# Minibinder variants against an integration host factor-like protein

The target is the integration host factor-like helix-two turn-helix domain-containing protein from Micrococcaceae.

Target sequence: MALRELTQTERDTARQKALAARAERAEVKKGFGAGTLSFQQVLAAADSSEAVARLKTLELLESLPGVGRVTATRILEELHVSINRRLGGLGVKQRRALVARLAELG

Starting binder sequence: SEESNRRAFDAYIAVLREYKEARSAGDTAGARRLFRELKKLFDEATTDERDMIVVASRILLAQ

Co-folded model of the target and the binder:
């Protein structure tokens, strides 16, 4: 049986849910960059939210004051984390390494 | 952009349709090939495109 086409209402629902996912990632980046969310809190959010799990680790690091693309890339390279790695894809050892490395930044 | 997201979504849904048809027909080799295409399309998608694909696919497969 072939897939049917989405109704207009279903397309609107999908768009609204996608916009909510984008907004959720934006709020996480804002909280992390402002210091109101710890890295551990961001990881916990990624464990309970597919939207947050899809956030690239590079983008999260770039939210920090004084951390641009170059610095964020070097941090991930030091820790052997792919530049395209999303939060949901970080293993236990990589999570620990990031916690320690970010503590050195201040 | 919304137009880029719509194109990525349309491409994914078109391949998903072919995949479901191959599964229904017992075309195992075709289904395997189409599954690899679905994975490639999703892996190449931006984060925003992935959001759209996931929600729309769940709506279509829920029935």
């Amino acid at each position: 049986m072939a897939l049917r086409e989405l109704t207009q209402t279903e397309r609107d629902t999908a768009r609204q849910k996608a916009l909510a996912a984008r907004a959720e990632r934006a709020e996480v980046k804002k909280g992390f960059g402002a210091g109101t969310l710890s890295f551990q809190q961001v990881l916990a959010a990624a464990d309970s939210s597919e939207a947050v799990a899809r956030l690239k680790t590079l983008e999260l690091l770039e939210s920090l004051p004084g951390v641009g693309r170059v610095t964020a890339t070097r941090i991930l390279e030091e820790l052997h984390v792919s530049i395209n790695r999303r939060l949901g894809g970080l293993g236990v050892k990589q999570r620990r390494a990031l916690v320690a490395r970010l503590a050195e930044l201040g | 952009s919304e137009e880029s997201n719509r194109r990525a979504f349309d491409a994914y849904i078109a391949v998903l349709r072919e995949y479901k048809e191959a599964r229904s027909a017992g075309d195992t080799a075709g289904a395997r090939r189409l599954f690899r295409e679905l994975k490639k399309l999703f892996d190449e998608a931006t984060t925003d495109e992935r959001d759209m694909i996931v929600v729309a696919s769940r709506i279509l497969l829920a029935q």

All structures and effects on binding are computational predictions, not measurements.

## Trial 1: D51N

The prediction for D51N is a large loss in affinity. In binder helix 3, D51 rests against target A18 and A21 and forms salt bridges with R25 and R54. The variant cannot be placed reliably on the target, so its contacts are unknown. Asparagine has nearly the same shape but is neutral, which suggests that the arginines need a negative partner here.

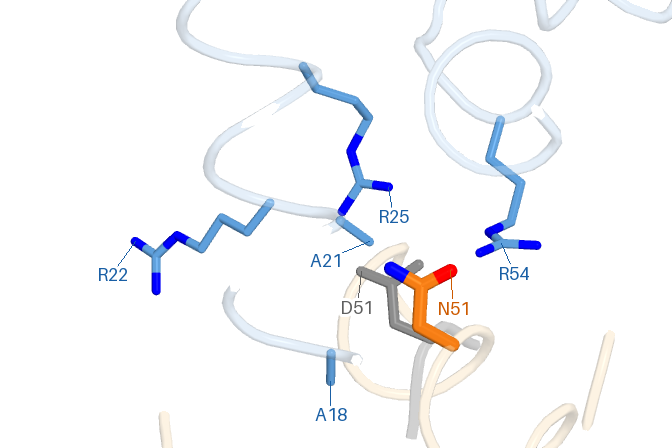
D51N overlaid on the parent's pose, with the old side chain in gray, the new one in orange and target A18, A21, R22, R25 and R54 in blue. The close-ups each come from a single predicted structure, whose polar contacts are dashed; a bond that most other predictions lack is treated as absent in the text.

## Trial 2: R50M

Once R50M is introduced, the modelled interaction weakens. R50, in binder helix 3, lies against target R86 despite their shared positive charge. Methionine removes that pairing and contacts target R54 and R86. The binder backbone gains hydrogen bonds to target K56 and R86, while binder T47 loses its bond to R86. These mixed changes do not clearly explain the loss.

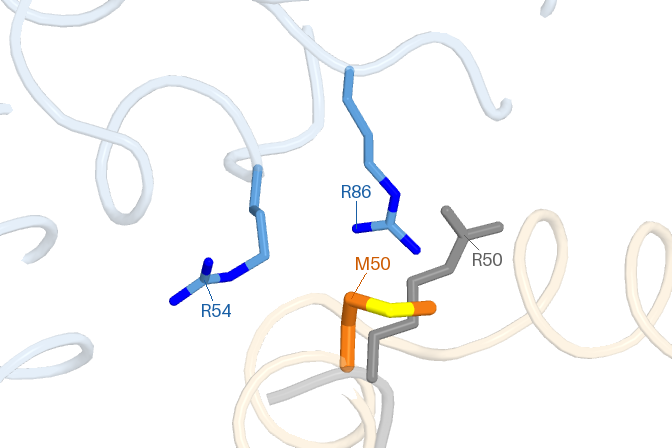
R50M beside target R54 and R86.

## Trial 3: M52I

Adding M52I to the parent sequence leaves its predicted grip on the target about the same. M52, in binder helix 3, spans target A14, R15 and A18. The shorter, branched isoleucine keeps the alanines but misses R15, and binder F9 picks up target R11. Nonpolar cover for the alanines may be what matters here. The edit is not kept.

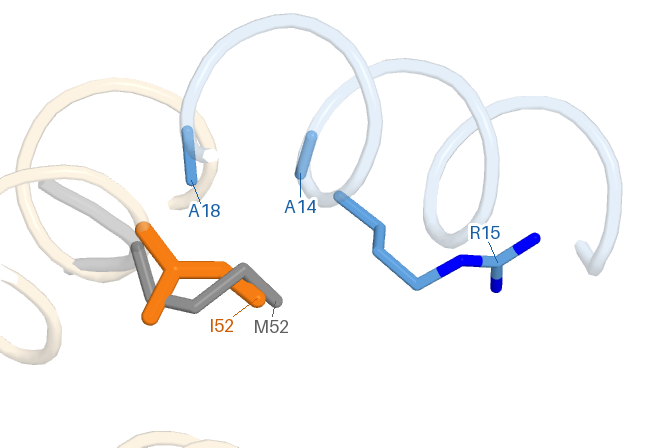
M52I with target A14, R15 and A18.

## Trial 4: K20V

K20V gives a computed gain in affinity. Lysine and valine at this site in binder helix 1 both only graze target M1 and L3, so the contacts do not account for the gain. A small nonpolar side chain may suit these hydrophobic neighbors better than a charged one. K20V enters the parent sequence.

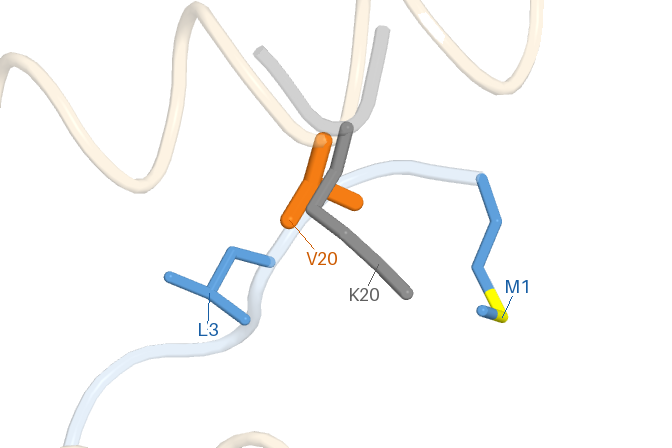
K20V near target M1 and L3.

## Trial 5: F42Y

With F42Y in place, the predicted interaction is essentially unaltered. F42, in binder helix 2, has no persistent contact with the target, and tyrosine only brushes target R54. The added hydroxyl seems too peripheral to matter, and F42 stays.

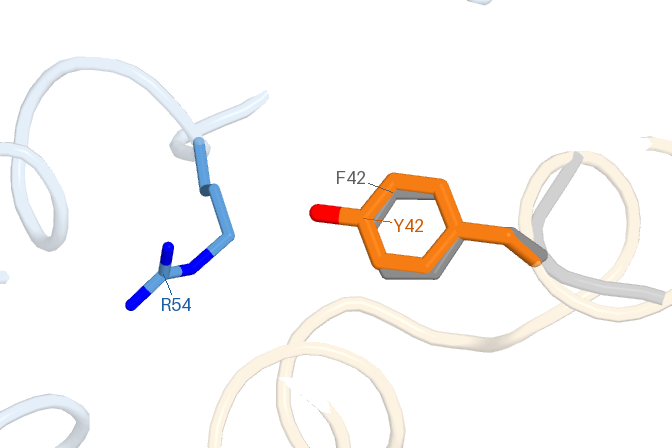
F42Y near target R54.

## Trial 6: V55F

Grafting V55F onto the parent sequence improves its predicted grip. V55, in binder helix 3, contacts target A14 and K17, and phenylalanine extends this to A18. Binder F9 gains contact with target R11, binder D10 forms a salt bridge to the same arginine, and binder D48 settles against target R22, while binder D51 leaves target A21. The broad ring plausibly covers more of the helix face left open by the small alanines. V55F is carried forward with K20V.

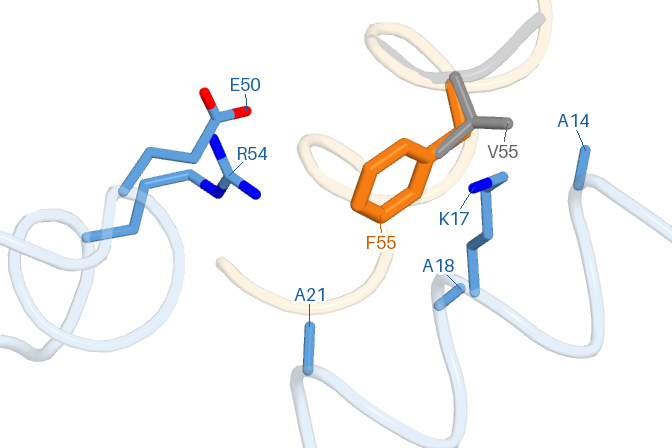
V55F with target A14, K17, A18, A21, E50 and R54.

## Trial 7: F42Y

On the K20V+V55F parent sequence, F42Y is expected to make no real difference to affinity. Tyrosine again skims target R54, where phenylalanine has no lasting contact. The ring at binder position 55 does not appear to change this site's role, and the edit is set aside.

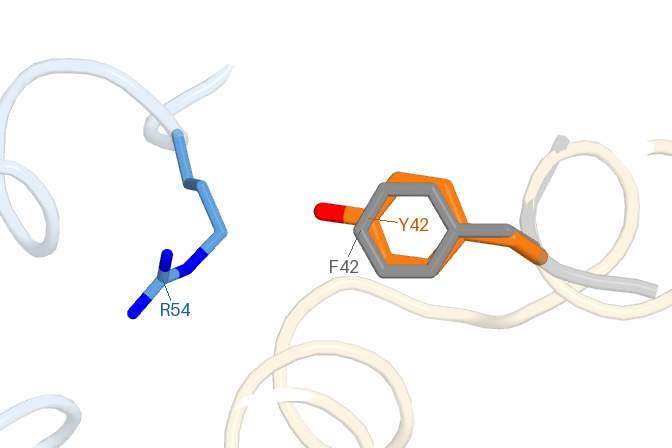
F42Y beside target R54.

## Trial 8: R50A

Once R50A is introduced, the modelled interaction stays about as strong. Alanine removes the positive charge beside target R86 and only just reaches R54 and R86. Backbone hydrogen bonds form from binder F42 to target R86 and from binder D43 to target K56. Meanwhile, binder E2 loses its salt bridge to target R15, and binder F9 and D10 disengage from target R11.

These changes may offset each other. Since alanine is tolerated, losing arginine is unlikely by itself to explain the R50M result. The parent sequence keeps R50.

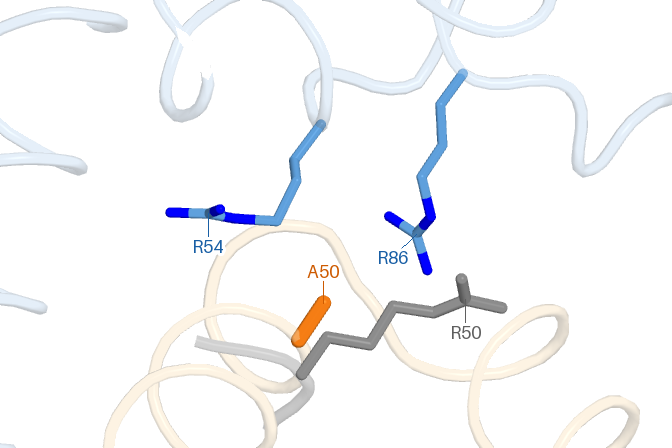
R50A with target R54 and R86.

## Trial 9: D48Q

Placing D48Q in the parent sequence greatly loosens its predicted hold. D48, in binder helix 3, forms salt bridges with target R22 and R25, whereas glutamine contacts only A18. Binder T47 also pulls away from target R25 and R54, and binder R50 approaches the similarly charged target K56. As at position 51, a neutral amide appears unable to replace a carboxylate facing these arginines.

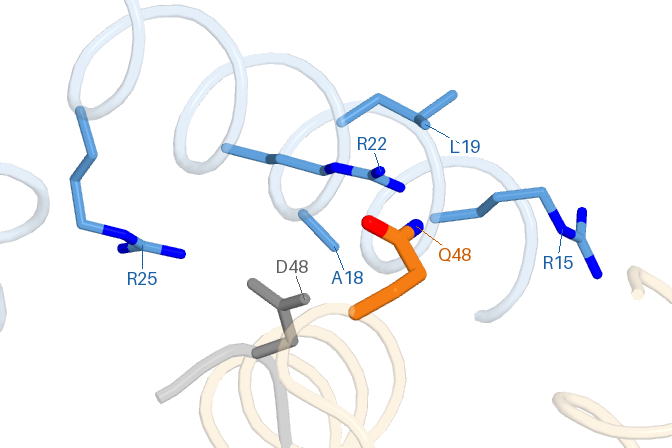
D48Q among target R15, A18, L19, R22 and R25.

## Trial 10: R17F

The computed result for R17F is a large drop in affinity. R17, in binder helix 1, lies along target L3 and hydrogen bonds to the backbone of L3 and R4. No dependable bound arrangement emerges for the variant. A phenyl ring cannot donate these bonds, and its rigid bulk may also fit poorly against the target loop.

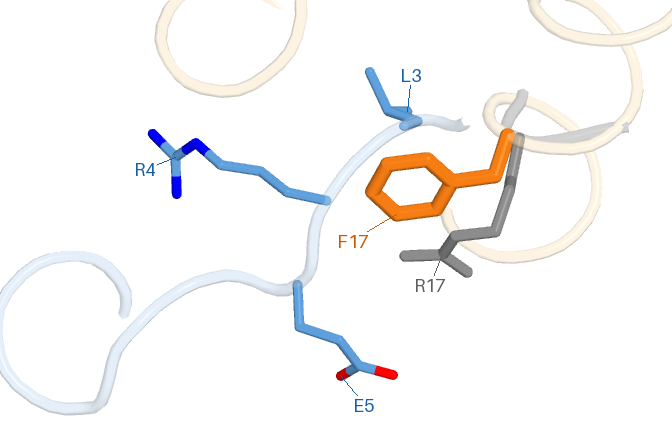
R17F overlaid on the parent's pose, with target L3, R4 and E5.

## Trial 11: F55Q

With F55Q, the predicted interaction weakens. Glutamine retains target A14 and K17 but gives up A18. Binder D51 regains target A21, but binder D10, R17 and I59 lose their links to target R11, R4 and T13, respectively. A flexible polar side chain probably covers the alanine patch less well than the ring does.

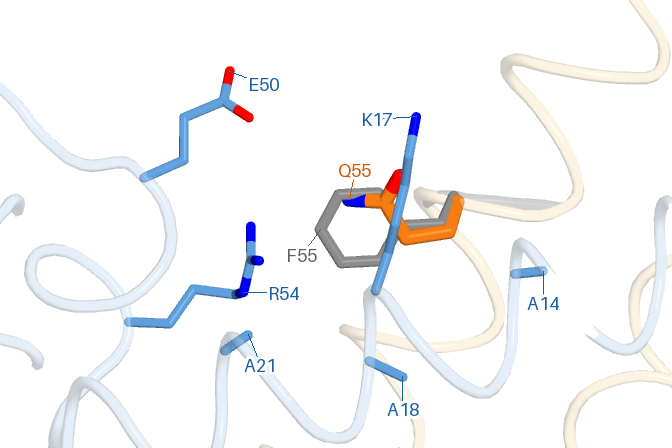
F55Q with target A14, K17, A18, A21, E50 and R54.

## Trial 12: D10S

Adding D10S to the parent sequence leaves its modelled grip much as it was. Serine gives up the salt bridge from binder helix 1 to target R11 and finds no stable partner, and binder F9 also loses R11. This ion pair seems dispensable, which makes it an unlikely source of the V55F gain. The edit is not adopted.

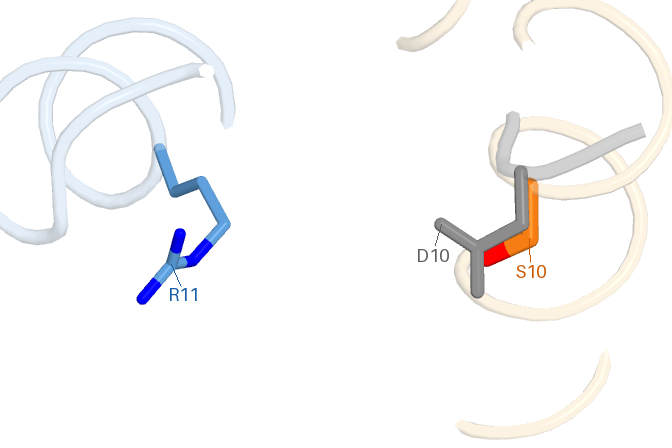
D10S near target R11.

## Trial 13: R17E

R17E is predicted to lower affinity. Glutamate makes only glancing contact with target L3 and lacks arginine's hydrogen bonds to the L3 and R4 backbone. Binder E2 also loses its salt bridge with target R15. Neither glutamate nor phenylalanine can donate a side-chain hydrogen bond to a backbone carbonyl, which may explain why both fall short, although the loss here is smaller.

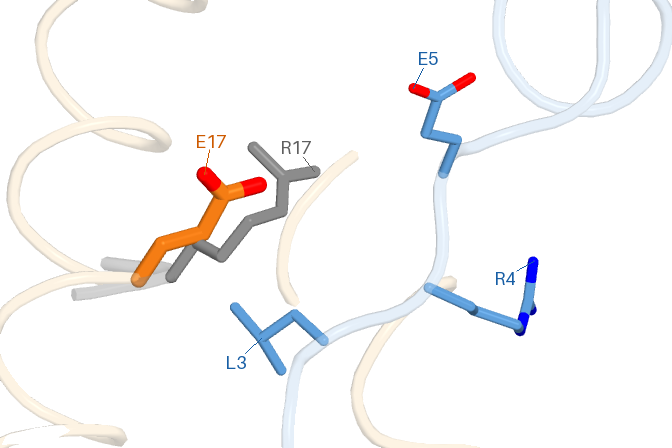
R17E beside target L3, R4 and E5.

## Trial 14: F55E

Once F55E is introduced, the computed interaction weakens. Glutamate contacts target A14 and K17 but not A18, and contacts elsewhere are unchanged. It forms no salt bridge with K17, so the edit probably trades nonpolar coverage for a poorly compensated charge.

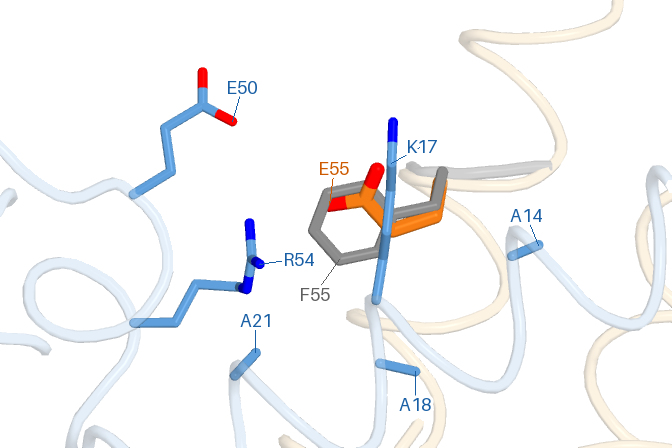
F55E with target A14, K17, A18, A21, E50 and R54.

## Trial 15: F55H

Grafting F55H onto the parent sequence loosens its predicted grip. Histidine likewise keeps target A14 and K17 and misses A18. Binder D51 recovers target A21, and binder D10 loses its salt bridge to target R11. Aromatic character alone appears insufficient when the ring is smaller and more polar than that of phenylalanine.

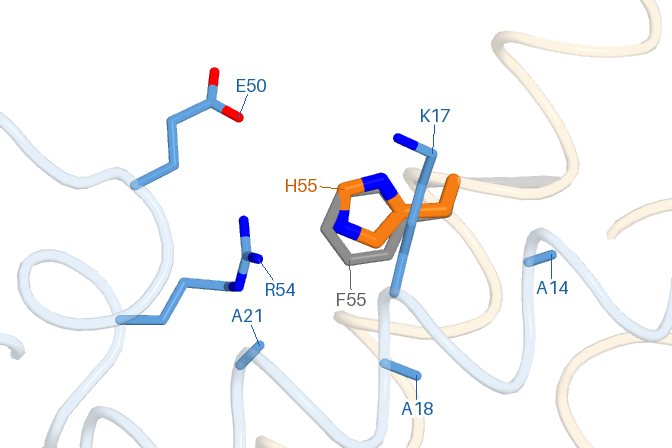
F55H with target A14, K17, A18, A21, E50 and R54.

## Trial 16: F9L

The prediction for F9L is a gain in affinity. F9, in binder helix 1, sits against target L6 and R11, while leucine touches them only lightly. Reduced contact does not explain the improvement, though a smaller hydrophobic side chain might let the surrounding surfaces settle more comfortably. F9L is carried forward.

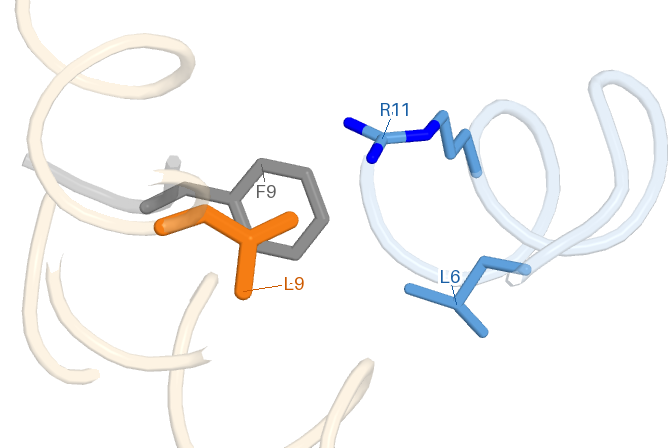
F9L near target L6 and R11.

## Final design: F9L+K20V+V55F

The best design in the series is F9L+K20V+V55F. It is predicted to bind far better than the starting sequence, and its interface is modelled with confidence.

Final binder sequence: SEESNRRALDAYIAVLREYVEARSAGDTAGARRLFRELKKLFDEATTDERDMIVFASRILLAQ

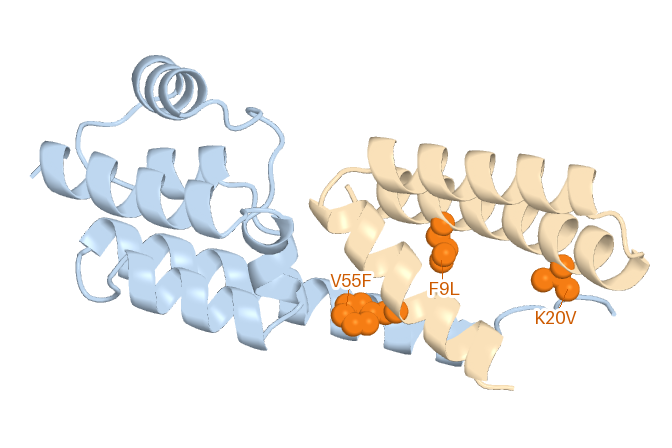
The whole final complex, with the target in pale blue, the binder in pale orange and the side chains changed by F9L+K20V+V55F as orange spheres.

## What the predictions favor against this target

The predictions favor negative charge on binder helix 3 facing target R22, R25 and R54. Binder D48 and D51 supply it, and a neutral amide at either position brings a large predicted loss. Not every salt bridge matters equally, since binder D10 can become serine with little effect.

Further along helix 3, nonpolar side chains are favored over target A14 and A18. Binder position 52 accepts methionine or isoleucine. Position 55 does best with phenylalanine, the only residue tried there that reaches A18, and it outranks valine, glutamine, glutamate and histidine.

Against the target's N-terminal loop, the predictions favor arginine at binder position 17, probably as a hydrogen bond donor to the backbone. Glutamate and especially phenylalanine are best avoided there. Valine is preferred to lysine at binder position 20, and leucine to phenylalanine at 9, although both contact the target only marginally.

Binder L16, S24, I59 and L60 also line that loop, binder T47 hydrogen bonds to target R86, and binder R58 pairs with target E50, but no trial tests these positions. Tyrosine at binder position 42 offers no predicted benefit. Neither does removing the apparent charge conflict at binder R50, where alanine is neutral in effect and methionine is disfavored.